# Nanobody design against the ATP synthase epsilon chain

The target is the ATP synthase epsilon chain from Rhodospirillales.

Target sequence: MADAANNKVAFELVTPTALAISEDVDMVVVPGSEGDFGVLAGHTPILTTVRPGVINMYTDGAITKSLFVEGGFAEANPERCTVLAESATDVSELDKSEAEARLSAAREASASADEEAKAAAEKELRIAEEMVRAAGGTAALH

Starting nanobody, numbered sequentially rather than by an antibody scheme: DVQLQASGGGSVQAGGSLRLSCVASQNISSFSVLGWYRQVPGSQRERVALIYSSSIFYAGSVEGRFTISRDNAKNSIYLQMNNLKPEDSAVYYCRAFDNDEYWGQGTQVTVSS

Folding the sequences together gives this model.
Amino acid sequence: MADAANNKVAFELVTPTALAISEDVDMVVVPGSEGDFGVLAGHTPILTTVRPGVINMYTDGAITKSLFVEGGFAEANPERCTVLAESATDVSELDKSEAEARLSAAREASASADEEAKAAAEKELRIAEEMVRAAGGTAALH
Amino acid sequence: DVQLQASGGGSVQAGGSLRLSCVASQNISSFSVLGWYRQVPGSQRERVALIYSSSIFYAGSVEGRFTISRDNAKNSIYLQMNNLKPEDSAVYYCRAFDNDEYWGQGTQVTVSS
Repeated sequence: MADAANNKVAFELVTPTALAISEDVDMVVVPGSEGDFGVLAGHTPILTTVRPGVINMYTDGAITKSLFVEGGFAEANPERCTVLAESATDVSELDKSEAEARLSAAREASASADEEAKAAAEKELRIAEEMVRAAGGTAALH
Repeated sequence: DVQLQASGGGSVQAGGSLRLSCVASQNISSFSVLGWYRQVPGSQRERVALIYSSSIFYAGSVEGRFTISRDNAKNSIYLQMNNLKPEDSAVYYCRAFDNDEYWGQGTQVTVSS
């Protein structure tokens, strides 16, 4: 009983307007800049940017919540993981048609971007690609 | 190497104000994260205010009282601290991050009741 309670990570997801999630989990998987990484109790401290993608929260060996983020910053230590994200959407609430429309628009914008708009267009394209993948759309694989 | 120089700390009575400054040795527009942390002896550093992309994130304990800002022309970030409380007493560290993390040397803030 006591050992199971000590195997939890305090997970927080914070947006500019709210503390969106505050839960104890067995593990959270975060899309870090160097690849996805899992945070469990006792995790070595890590600081990383978060790329567009899905954060998965695990309890009892199963995903209990999946959150799509458009980017952010993650801080983890042995006891907690905090993600600062500009936005977060429960994957179950993603609209597949809207994600595909966003991807189509991002592809057009990327193709026509001048040098000044190029970085923003590439960022939007990456976000849209990952959003379609999260919603289960077909455009994420090419 | 990036160097960050923090200043502006001092002693002030509760209800007072201080403005912290942090000057970077290079262009701050290249960093993904800029911000302020604080540390009380015996505790880990805690987040106070961060700028990530165009968004600003405050710790709940300082929201409405503290304001983070930046001046790219001066390679500086600032923390305006109003309505200070004894609980705000700490060493304040500025931070920059882009693939590597950088910390300032800290500046002491002491708020007496």

All structures and binding effects described here are computed predictions, not measurements.

## 1. Y52I

What happens when isoleucine replaces the binder's Y52, in CDR2?

Prediction: The modelled interface deteriorates, and the starting design remains the parent. Y52 hydrogen-bonds to the backbone of target G72 and packs against G72 and E86. Isoleucine has no hydroxyl to make that bond and lies against target F73 and L84 instead.

Elsewhere, binder R47 gains contact with target E75, but binder R95 loses its salt bridge to E75 and binder L50 leaves target L84. In this parent, the new hydrophobic packing apparently does not make up for the accompanying changes.

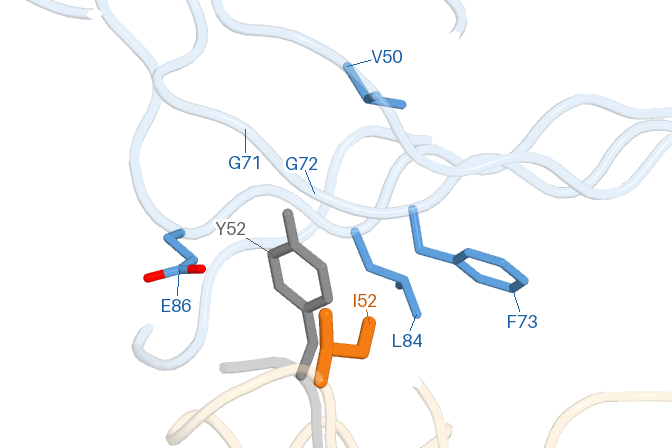
The Y52I swap near target G72, F73, L84 and E86, with the old side chain in gray, the new one in orange and target residues in blue. The close-ups each come from a single predicted structure, whose polar contacts are dashed; the description keeps to bonds found in a majority of the models.

## 2. S55F

How does the binder respond to phenylalanine in place of S55, in CDR2?

Prediction: The swap makes the modelled interface deteriorate, so the parent is kept. S55 sits against E86, in a target loop, and hydrogen-bonds to it. Phenylalanine is much larger and has no side-chain donor for a carboxylate, which may be the difficulty. The mutant cannot be placed on the target reliably, so its contacts are unknown.

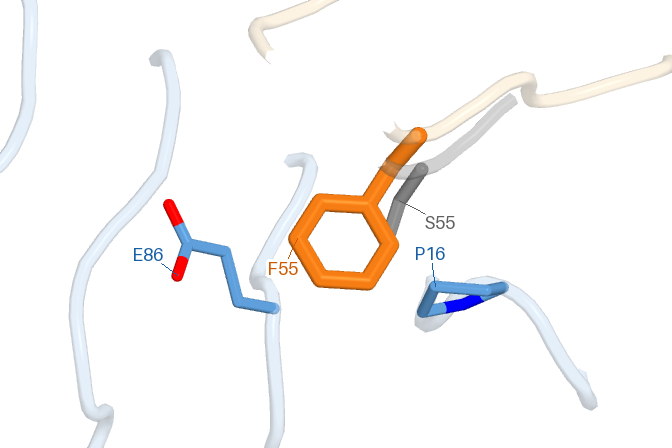
The S55F swap with target P16 and E86.

## 3. R95P

What does proline do in place of the binder's R95, at the base of CDR3?

Prediction: The modelled interface improves greatly, and this mutant becomes the parent. R95 packs against target L47 and forms a salt bridge with target E75, whereas P95 has no lasting contact with the target. The gains appear elsewhere: binder W103 now meets L47, and binder S54 hydrogen-bonds to target E86.

Removing the long arginine, or restricting the backbone with proline, may let the binder settle into a better position. This swap cannot separate the two explanations, but it shows that a salt bridge is not always worth keeping.

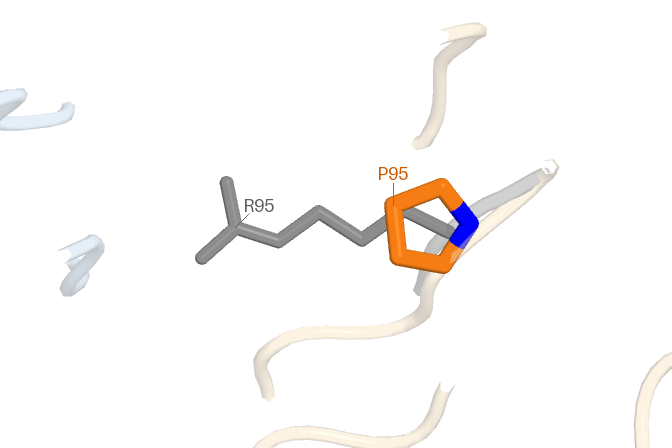
The R95P swap, with the old binder superimposed on the new pose and no target residue near enough to draw.

## 4. E101F

What follows from exchanging the binder's E101, in CDR3, for phenylalanine?

Prediction: Compared with the R95P parent, the modelled interface deteriorates, and the swap is dropped. E101 only grazes target L47, while F101 reaches target F73. At the same time, binder F97 loses L47 and F73 and moves to T49. The added ring seems to displace an aromatic residue that was already well placed.

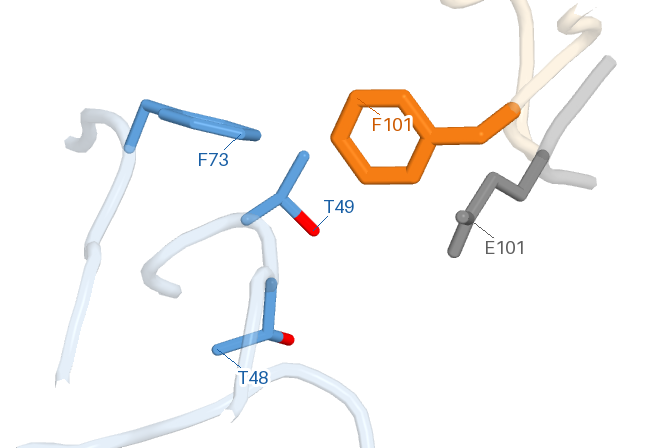
The E101F swap near target T48, T49 and F73, with the old binder superimposed on the new pose.

## 5. S55F

How does phenylalanine at binder position 55 fare with P95 present?

Prediction: The modelled interface deteriorates sharply, leaving the parent unchanged. F55 packs against target P16 and E86 but cannot reproduce the serine's hydrogen bond to E86. Binder S54 also loses its bond to E86, and binder F57 loses contact with target A85. A bulky ring here probably unsettles the neighbouring CDR2 residues and deprives the glutamate of polar partners.

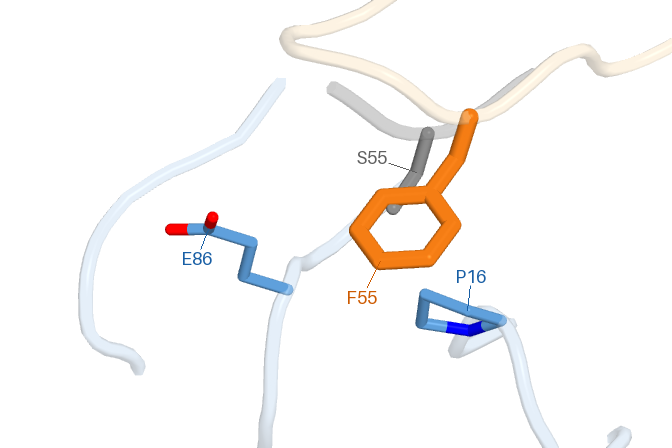
The S55F swap beside target P16 and E86.

## 6. F57K

What is the effect of lysine in place of the binder's F57, in CDR2?

Prediction: There is a large deterioration in the modelled interface, and the parent stays. F57 covers a mostly nonpolar patch made of target V14, T15, P16, L84 and A85. A flexible, charged lysine is likely a poor substitute for a flat ring on that surface. No dependable pose emerges for the mutant, so this reasoning rests on the parent's contacts.

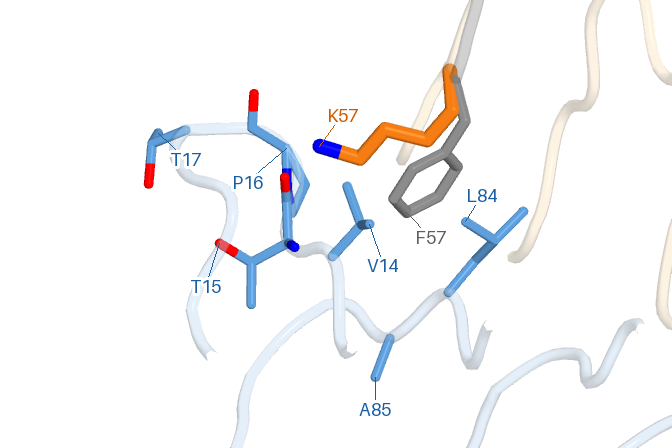
The F57K swap near target V14, T15, P16, L84 and A85, with the mutant superimposed on the parent's pose.

## 7. S55Y

What happens with tyrosine in place of the binder's S55?

Prediction: The modelled interface deteriorates markedly, and the swap is not kept. Where serine hydrogen-bonds to target E86, Y55 rests only against target P16. Binder S54 loses its bond to E86, binder Y52 leaves target G71, and binder R47 leaves target L84, although binder Q44 picks up target P78.

Tyrosine has a hydroxyl, as serine does, but carries it much farther from the backbone. The position appears to need a small side chain with its donor close in.

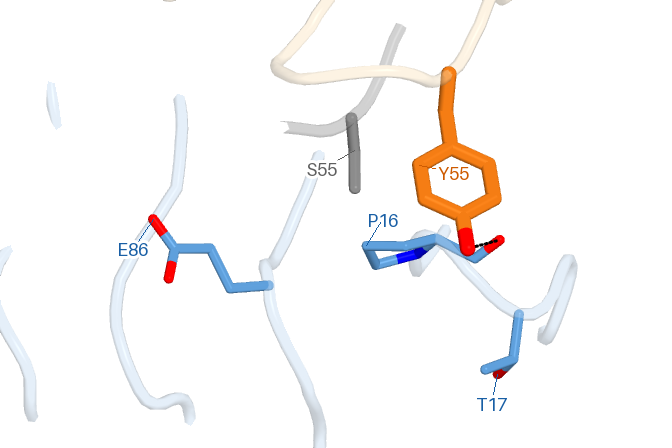
The S55Y swap with target P16, T17 and E86.

## 8. F57L

What does leucine do in place of the binder's F57?

Prediction: Here the modelled interface deteriorates substantially, so F57 is retained. Of the patch that phenylalanine covers, L57 touches only target L84, giving up V14, T15, P16 and A85. Binder Y52 gains contact with L84 and A85, and binder S53 with target E86. However, binder S54 and S55 both lose their hydrogen bonds to E86, and binder R47 loses L84.

Taken with the lysine mutant, this suggests that the patch needs the breadth of a ring, and that hydrophobicity alone is insufficient.

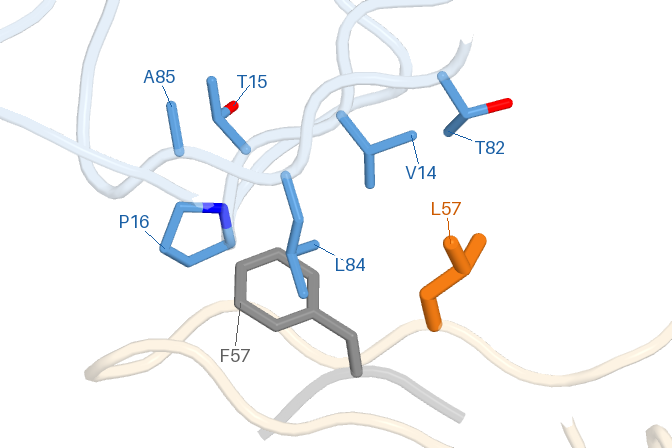
The F57L swap near target V14, T15, P16, L84 and A85.

## 9. F97Y

How does the binder respond to tyrosine in place of F97, in CDR3?

Prediction: The modelled interface deteriorates steeply, and the parent is unchanged. Both rings pack against L47 and F73 on the target's strands, so the contacts do not explain the result. One possibility is that the added hydroxyl is held near a nonpolar surface without a hydrogen-bond partner.

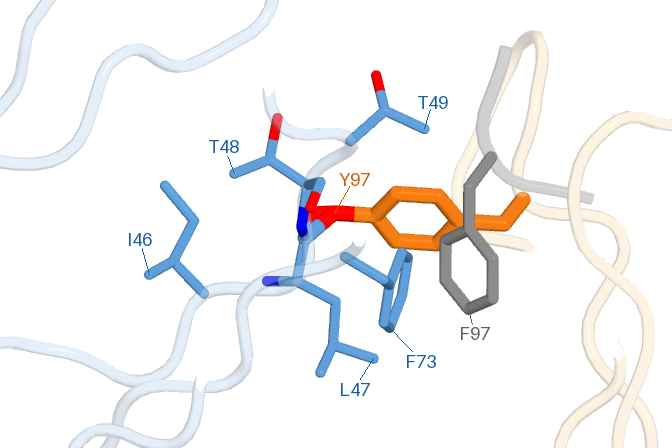
The F97Y swap near target L47, T49 and F73.

## 10. F97W

How does the binder respond to tryptophan in place of F97?

Prediction: The modelled interface improves, and R95P/F97W becomes the parent. Like phenylalanine, W97 packs against target L47 and F73. Its larger ring system may cover these hydrophobic side chains more fully, without tyrosine's projecting hydroxyl. That is an inference, since all three aromatic residues share these partners despite their different outcomes.

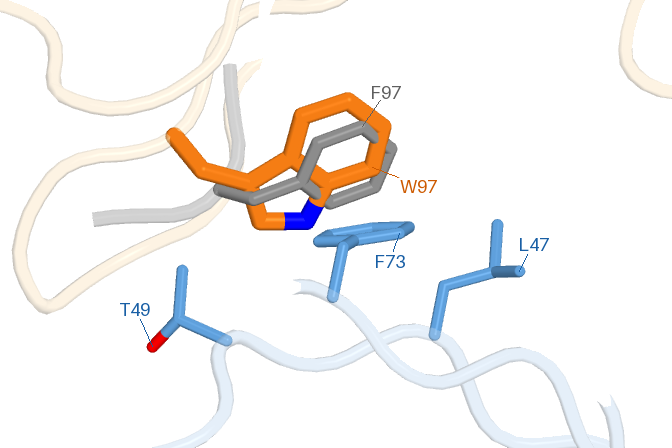
The F97W swap with target L47, T49 and F73.

## 11. S55F

What does phenylalanine at binder position 55 do in the R95P/F97W parent?

Prediction: A large deterioration of the modelled interface follows, and serine stays. Both S55 and F55 touch target P16 and E86, but only serine hydrogen-bonds to E86. Binder S54 again loses its own bond to that glutamate. The change in CDR3 evidently does not relieve the need for small polar residues in this part of CDR2.

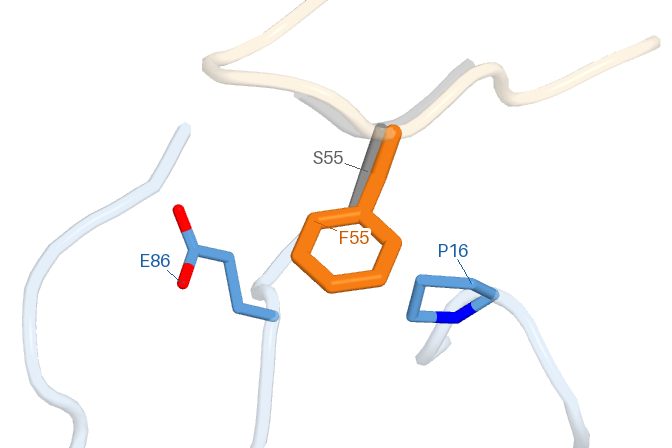
The S55F swap next to target P16 and E86.

## 12. D98Y

What comes of replacing the binder's D98, in CDR3, with tyrosine?

Prediction: This mutant's modelled interface deteriorates, so the parent is retained. D98 just brushes target T49, and Y98 finds no consistent partner. Binder S54 gains a backbone hydrogen bond with target E86, while binder L50 loses target L84. These changes give no clear explanation, though the ring adds bulk without adding steady packing.

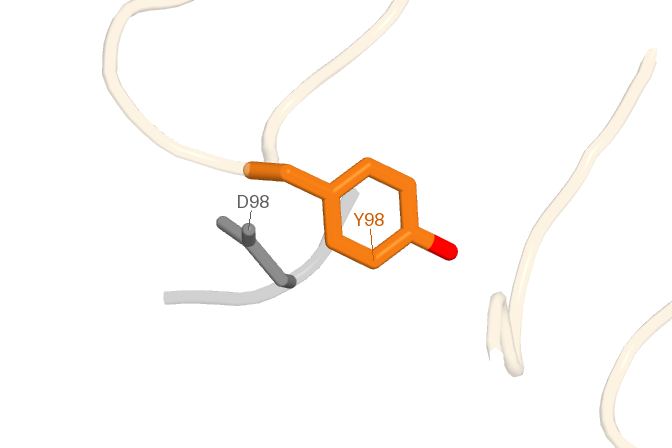
The D98Y swap, with no target residue near enough to draw.

## 13. Y52I

What does isoleucine at binder position 52 do with P95 and W97 present?

Prediction: The modelled interface improves, making Y52I/R95P/F97W the parent. Y52 packs against target G71, G72 and E86 and hydrogen-bonds to the G72 backbone. I52 gives up that bond but stays against G72 and reaches the hydrophobic F73 and L84. Binder S53 gains a hydrogen bond to K123 on a target helix, while binder L50 loses L84.

The same swap is unfavorable in the starting design, where it also reaches F73 and L84. Its value therefore seems to depend on how P95, W97 or both position the binder.

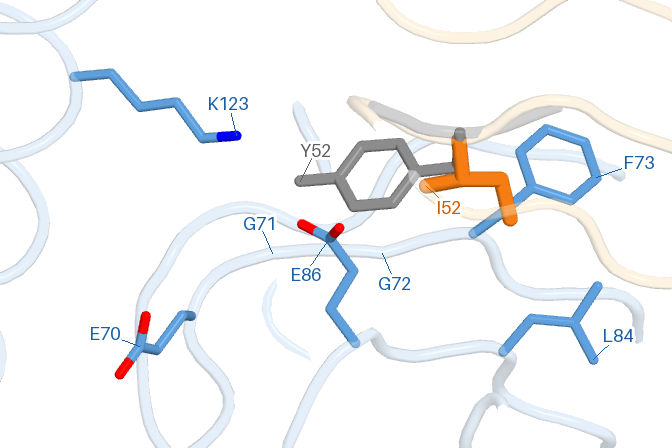
The Y52I swap near target G72, F73, L84, E86 and K123.

## 14. S53Y

What is the effect of tyrosine in place of the binder's S53, in CDR2?

Prediction: The modelled interface is essentially unchanged, and the swap is not carried forward. S53 hydrogen-bonds to target E86 and K123, whereas Y53 packs against both and against target G71. The extra packing may roughly offset the lost bonds. Unlike position 55, this position appears to have room for a ring.

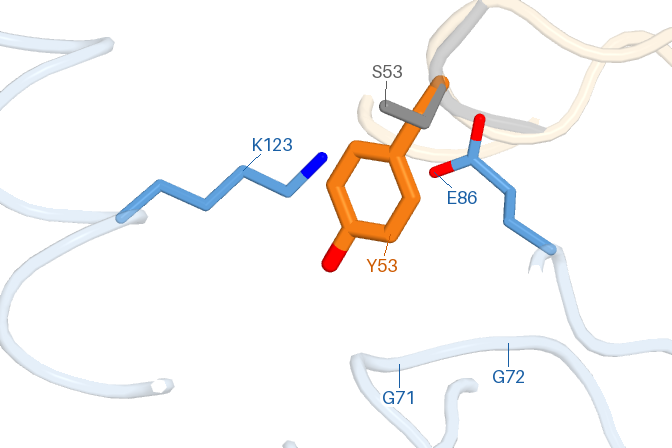
The S53Y swap with target G71, G72, E86 and K123.

## 15. W97M

What happens when methionine replaces the binder's W97?

Prediction: With this swap the modelled interface deteriorates, and tryptophan stays. In the current parent, W97 spans target L47, T49 and F73, but M97 keeps only F73. Binder Y37 gains packing against target E75, and binder S55 against target P16, without making up the difference. A slender, flexible side chain probably covers too little of this surface.

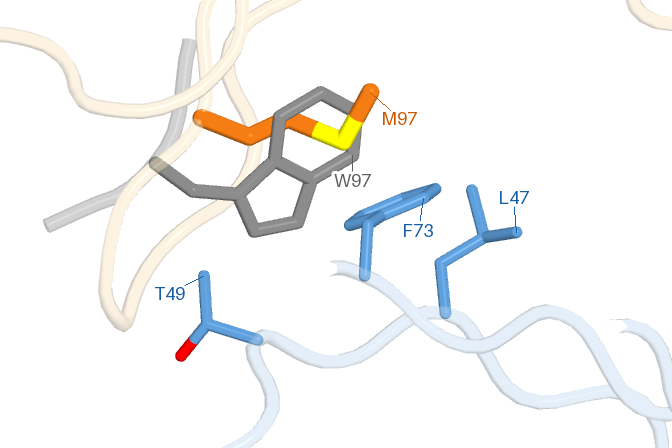
The W97M swap near target L47, T49 and F73.

## 16. D100R

What follows from exchanging the binder's D100, in CDR3, for arginine?

Prediction: The modelled interface holds about level, and the parent is kept. Neither aspartate nor arginine makes sustained contact with the target, which probably explains why reversing the charge matters so little.

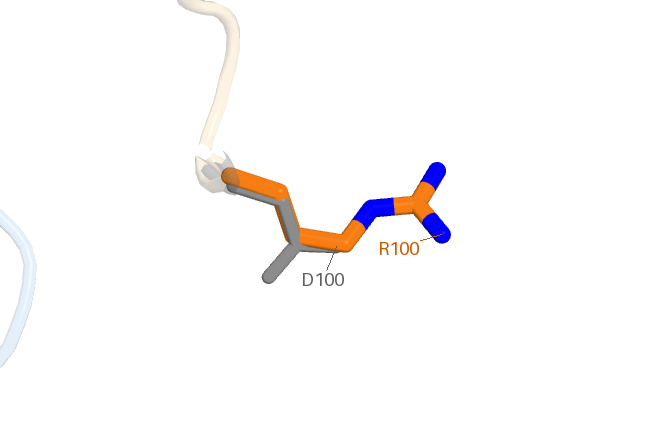
The D100R swap, with no target residue near enough to draw.

## The resulting design

The best design is Y52I/R95P/F97W. Its modelled interface improves greatly over that of the starting nanobody and is predicted with confidence.

Final sequence: DVQLQASGGGSVQAGGSLRLSCVASQNISSFSVLGWYRQVPGSQRERVALIISSSIFYAGSVEGRFTISRDNAKNSIYLQMNNLKPEDSAVYYCPAWDNDEYWGQGTQVTVSS

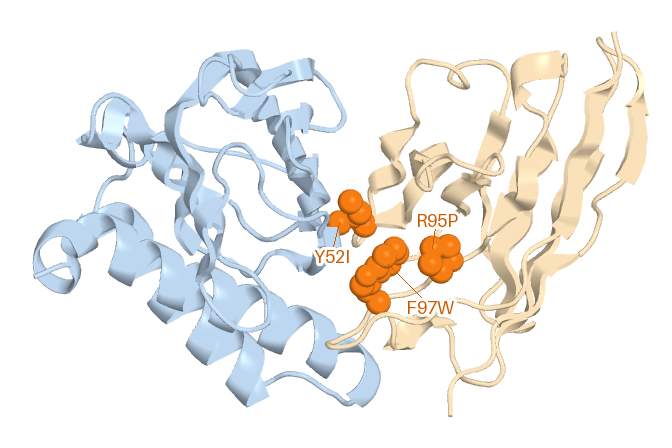
The whole final complex, with the target in pale blue, the binder in pale orange and the side chains changed by Y52I/R95P/F97W as orange spheres.

## What this target wants from a binder

The predictions favor broad aromatic side chains on two target patches. Binder F57 covers target V14, T15, P16, L84 and A85, where neither leucine nor lysine can replace it. Binder position 97 faces target L47, T49 and F73. Tryptophan does best there, while tyrosine and methionine are swaps to avoid.

Between these patches, binder V33, L50 and I52 pack around target F73, with isoleucine favored at 52 only in the presence of P95 and W97. Proline at binder position 95 is preferred to arginine despite the lost salt bridge. In the final model, target E75 instead pairs with the binder's framework residues Y37 and R47, which are untested by swaps.

At target E86, the predictions favor small hydrogen-bond donors, supplied by binder S53, S54 and S55. Position 53 tolerates tyrosine, but phenylalanine and tyrosine should be avoided at 55. Extra rings at binder positions 98 and 101 are also disfavored, while the charge at 100 makes little predicted difference.